The target, an integrase SAM-like N-terminal domain-containing protein from Dictyobacter vulcani (possibly just one domain of it): MLKAFVNWGKTERIVPMKRRAQGEGSIYHRKDGRWVTTVYLENGKRKYLYLHSQEEAVRALQLANQAKMQGNLTNTHNETVEMFFLDWLRFRLQPRVRERTYQAYHDLIVKHILPTIGPIKLQKLTPMQIQQLYDLKRQQQYSPQTILNIHKLLRRVLENAVYLHHVQYNVCHKVHPPRQPKGI

The starting minibinder: DDDDPFYRLLLTIIDASGGDPELFELVYRGFLSSAMQSPDFTAEKYDRYSATYREALAAMRAAQ

The binder's first two helices lay against a target helix running through Arg59, Leu63 and Ala67, and against strands carrying Val39, Leu41, Lys47 and Leu49. This site had a hydrophobic middle and polar edges. All structures and outcomes here were computed, and none was measured. Each step was compared with the reference, meaning the best design up to then.

Step 1 was R29Q, in binder helix 2, where arginine only grazed the target's Ala67 and Gln70. Predicted binding was weaker. Glutamine grazed the same pair and the pose shifted, but such light contacts don't explain the loss.

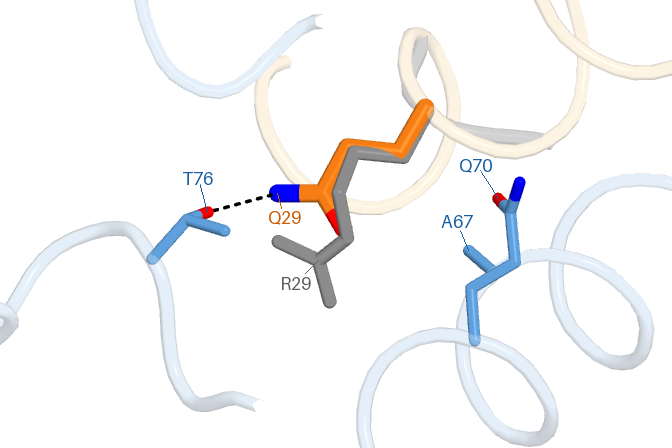
R29Q near Ala67, Gln70 and Thr76, with the old side chain gray, the new one orange and target residues blue. Throughout, dashed lines are the polar contacts of just the one model drawn; the discussion ignores those that don't recur across predictions.

Step 2, L11K, replaced a helix 1 leucine that had no consistent target contact. Predicted binding was essentially unchanged. Lysine made no lasting contact either, so the target probably had little to sense here. Leu11 stayed.

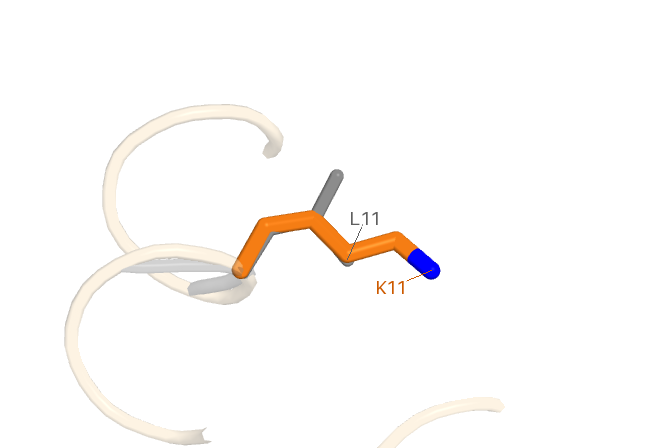
L11K, with no target residue close enough to be drawn.

Step 3 tried D20T in the loop after helix 1, where aspartate lay against the target's Lys47 and formed a salt bridge with it. The substitution was predicted to destabilize the complex. Threonine still touched Lys47, in a shifted pose, but a neutral side chain cannot form a salt bridge, which was the likely cost.

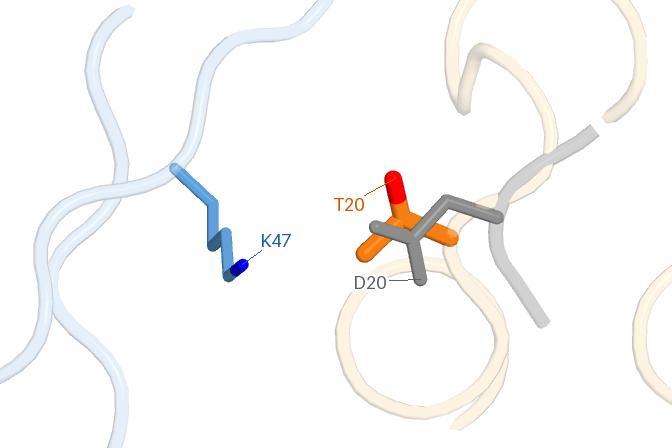
D20T beside the target's Lys47.

In step 4, S33N changed a helix 2 serine that hydrogen-bonded to the target's Gln66 and Gln70. Predicted binding stayed about level. The pose moved and asparagine rested on Gln70 without either bond, suggesting that they were dispensable or that the new fit compensated. Ser33 was retained.

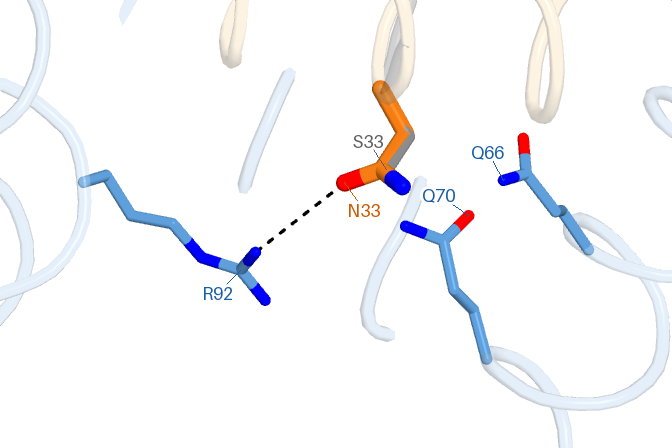
S33N with the target's Gln66, Gln70 and Arg92.

Step 5 put tryptophan in place of the aspartate paired with the target's Lys47, D20W. By the model, this variant was far less likely to bind. It could not be placed on the target with confidence, so its contacts are unknown. Like threonine, tryptophan lacks the charge, and its bulk may have added to the penalty.

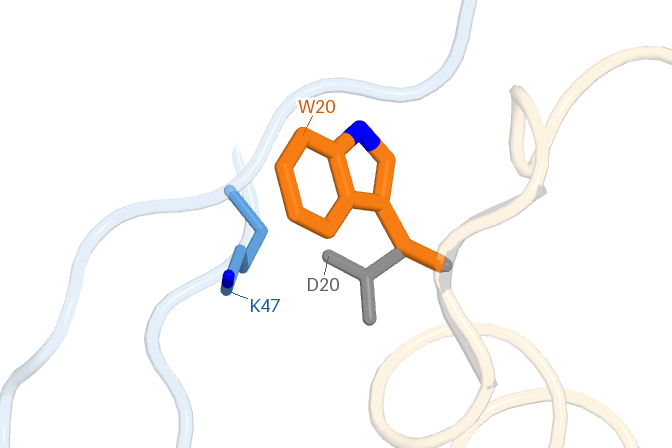
D20W laid onto the earlier design's pose, beside the target's Lys47.

Step 6 was A16L, in helix 1. Alanine sat against the target's Leu49 and Leu51 while its backbone hydrogen-bonded to that of Tyr50. Predicted binding was much weaker, and no reliable pose emerged. Backbones that approach so closely probably leave little room for a larger side chain.

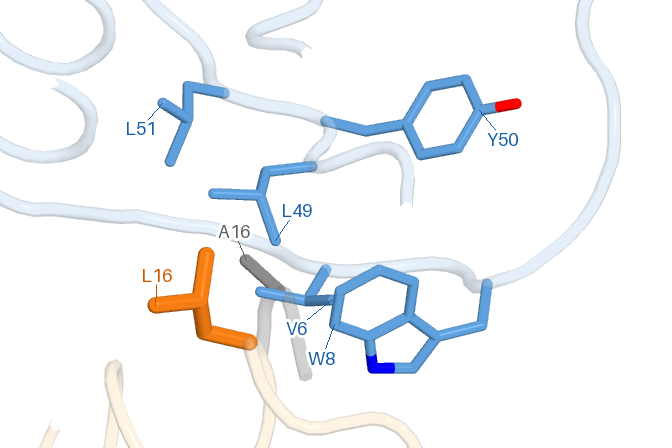
A16L with the target's Leu49, Tyr50 and Leu51.

Step 7, L9D, altered a helix 1 leucine resting on the target's Arg59 and Leu63. Predicted binding was reduced. Aspartate formed a salt bridge with Arg59, but the Leu63 contact disappeared and the pose shifted. An exposed charge pair apparently could not repay the lost hydrophobic packing.

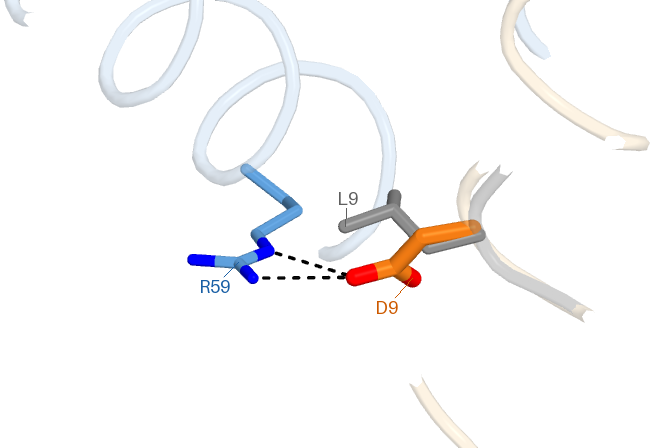
L9D next to the target's Arg59.

Step 8 brought M36K to a helix 2 position where methionine had no persistent target contact. This was predicted to stabilize the complex, and the variant became the reference. Lysine formed a salt bridge with the target's Asp87 and lay against Phe91, a pairing that suits its charged tip and long hydrocarbon stem. Elsewhere, binder Tyr46 gained a hydrogen bond to Asp87 and contact with Arg92, and binder Arg29 reached Thr74. The lysine seems to have helped anchor a second patch.

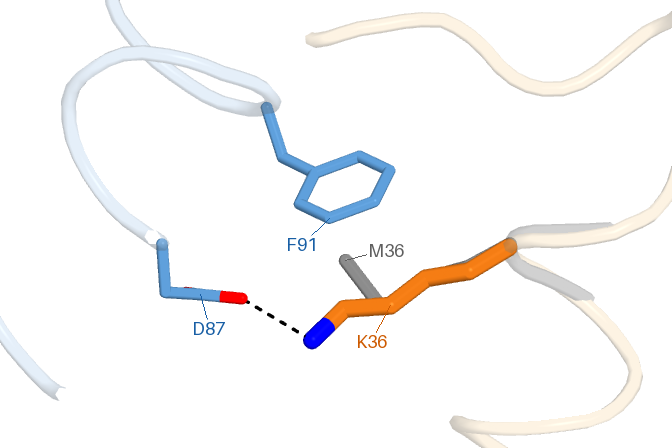
M36K with the target's Asp87 and Phe91.

Step 9 added a methyl group to helix 2 with G30A, where glycine just brushed the target's Leu63, Gln66 and Ala67. Predicted binding fell sharply. Alanine pressed on Ala67, while binder Leu26, Arg29 and Ser33 lost their packing against Leu41, Thr74 and Gln66, respectively. New contacts from binder Ile13 to Leu63 and Arg29 to His166 did not compensate. Glycine likely let the helices fit more closely than even alanine would allow.

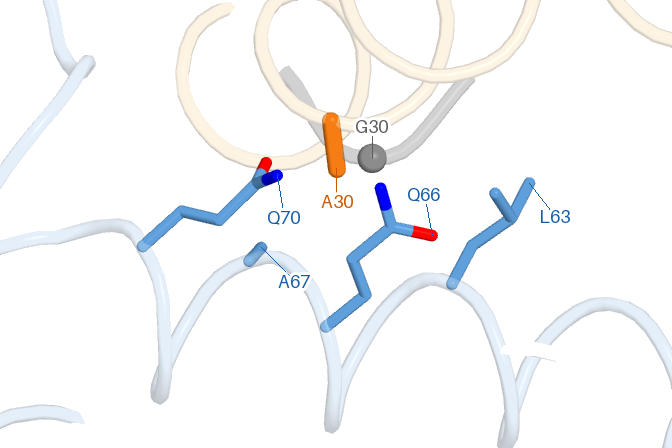
G30A facing the target's Leu63, Gln66, Ala67 and Gln70.

Step 10 was F31L, at the neighboring phenylalanine, which hardly reached the target's Leu63. Predicted binding improved, so this became the reference, carrying M36K along. Leucine packed against Leu63, and binder Ser34 gained a hydrogen bond to Gln66. A smaller, branched side chain may have fitted here more readily than a rigid ring.

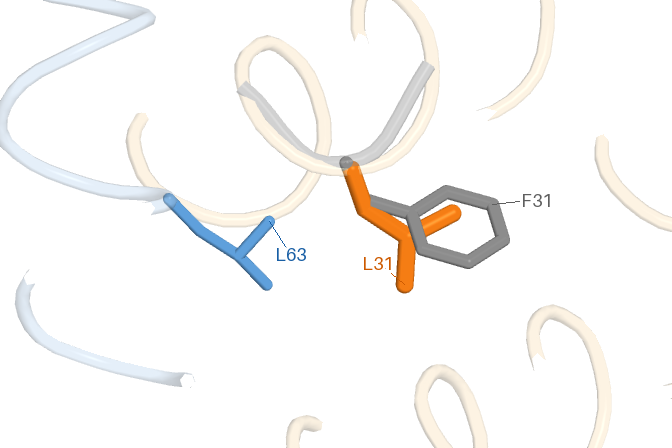
F31L beside the target's Leu63.

Step 11 tested A16L on this newer reference, where alanine still touched the target's Leu49 and Leu51 and kept its backbone bond to Tyr50. The substitution was predicted to destabilize the complex severely. Leucine met Leu51 and Ala60, but the Leu49 contact and backbone bond vanished. Binder Leu9, Thr12 and Leu26 also came away from Arg59, Glu56 and Leu41. Together with step 6, this suggested that the extra bulk wedged the surfaces apart.

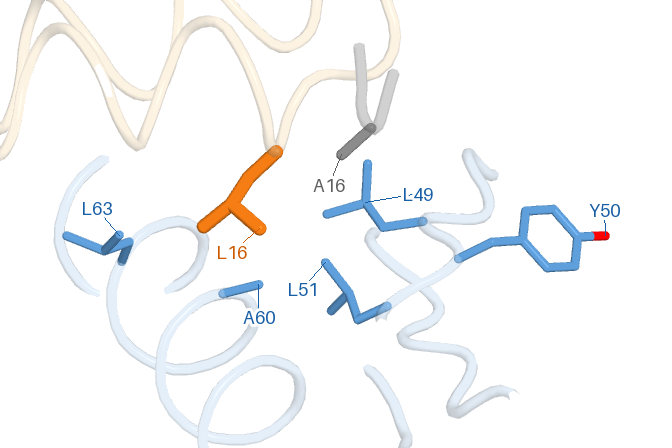
A16L among the target's Leu49, Tyr50, Leu51, Ala60 and Leu63.

Step 12 moved to helix 3 with D47S, replacing an aspartate that formed salt bridges with the target's Arg92 and Arg96. The model made this variant less likely to bind. Serine only skimmed Arg92, and binder Tyr46 stopped packing against Asp87. A hydroxyl was presumably a poor stand-in for a negative charge between two arginines.

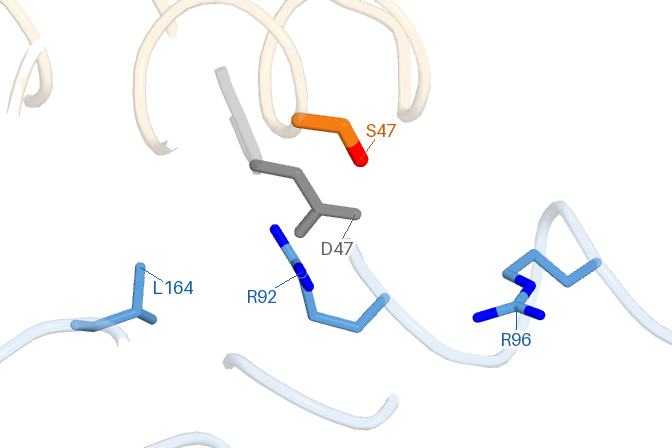
D47S near the target's Arg92, Arg96 and Leu164.

In step 13, Y46M exchanged a helix 3 tyrosine that hydrogen-bonded to the target's Asp87 and packed against Asp87, Phe91 and Arg92. Predicted binding was weaker. Methionine kept only Phe91, although binder Ala43 picked up Arg92 and Arg29 bonded to the backbone of Leu73. Both tyrosine's ring and its hydroxyl probably contributed, though this substitution could not separate them.

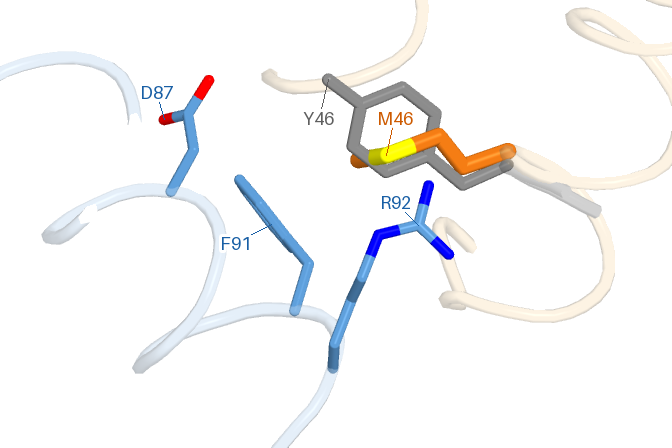
Y46M with the target's Asp87, Phe91 and Arg92.

Step 14, L26M, changed a helix 2 leucine nestled against the target's Leu41, Ala67 and Lys68. A reduction in predicted binding followed. Methionine traded Ala67 for Ala64, while binder Glu22 gained a hydrogen bond to Asn43 and Ala43 touched Arg92. The contacts offer no clear explanation, though leucine's branched, less flexible shape may have fitted better.

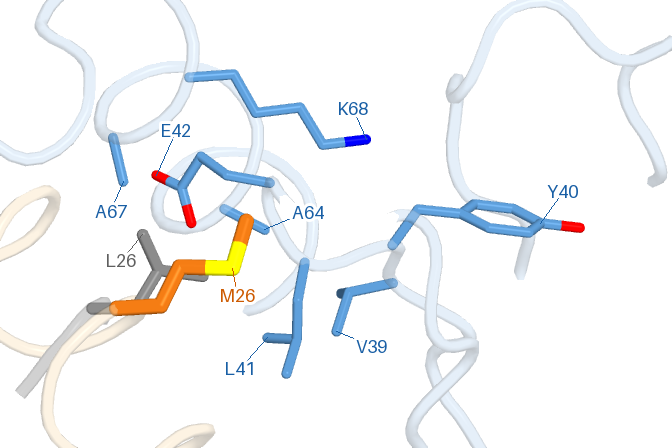
L26M near the target's Leu41, Ala64, Ala67 and Lys68.

Step 15 was F41Y, in the loop before helix 3, where phenylalanine leaned on the target's Phe91. It was predicted to destabilize the complex. Tyrosine kept that contact, but binder Tyr46 lost Asp87 and Phe91 and hydrogen-bonded to His166 instead, while binder Ala43 met Arg92. The added hydroxyl seems to have unsettled the neighboring packing.

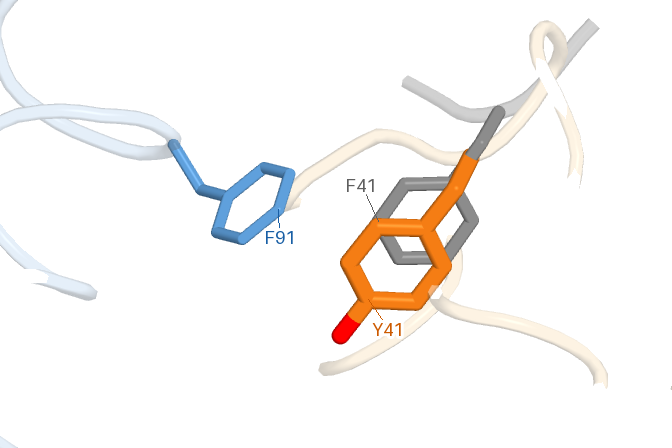
F41Y against the target's Phe91.

The best design overall was the step 10 reference, M36K+F31L, whose predicted binding was far stronger than the starting design's, with a confidently modelled interface: DDDDPFYRLLLTIIDASGGDPELFELVYRGLLSSAKQSPDFTAEKYDRYSATYREALAAMRAAQ

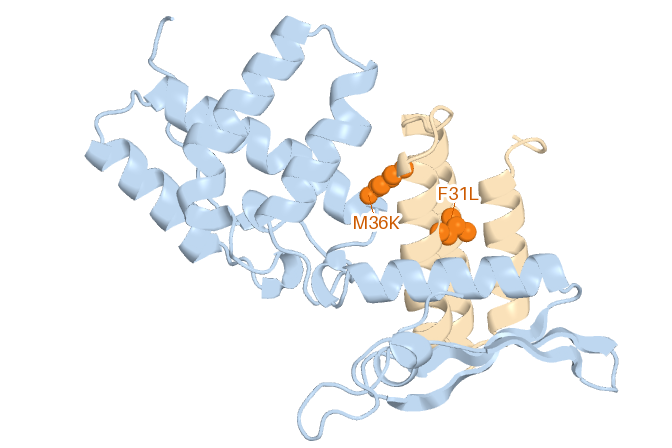
The final complex, with the target pale blue, the binder pale orange and the side chains that differ from the start as orange spheres.

For this target, the predictions favored a close hydrophobic fit around its Leu41, Leu49 and Leu63. Binder leucines at 9, 26 and 31 supplied that fit, alongside the untested Ile13, Leu23 and Val27. Ala16 and Gly30 were best left small, since enlarging either carried a heavy predicted penalty.

Around that center, the predictions favored matched charges: binder Asp20 for the target's Lys47, Lys36 for Asp87, and Asp47 for Arg92 and Arg96. They also preferred binder Phe41 and Tyr46 against the target's Phe91, and arginine over glutamine at 29, while positions 11 and 33 each tolerated the one alternative tried. By the model, the things to avoid were crowding the tight spots, removing paired charges, displacing Tyr46 from Asp87, and giving up hydrophobic packing at position 9 for a salt bridge.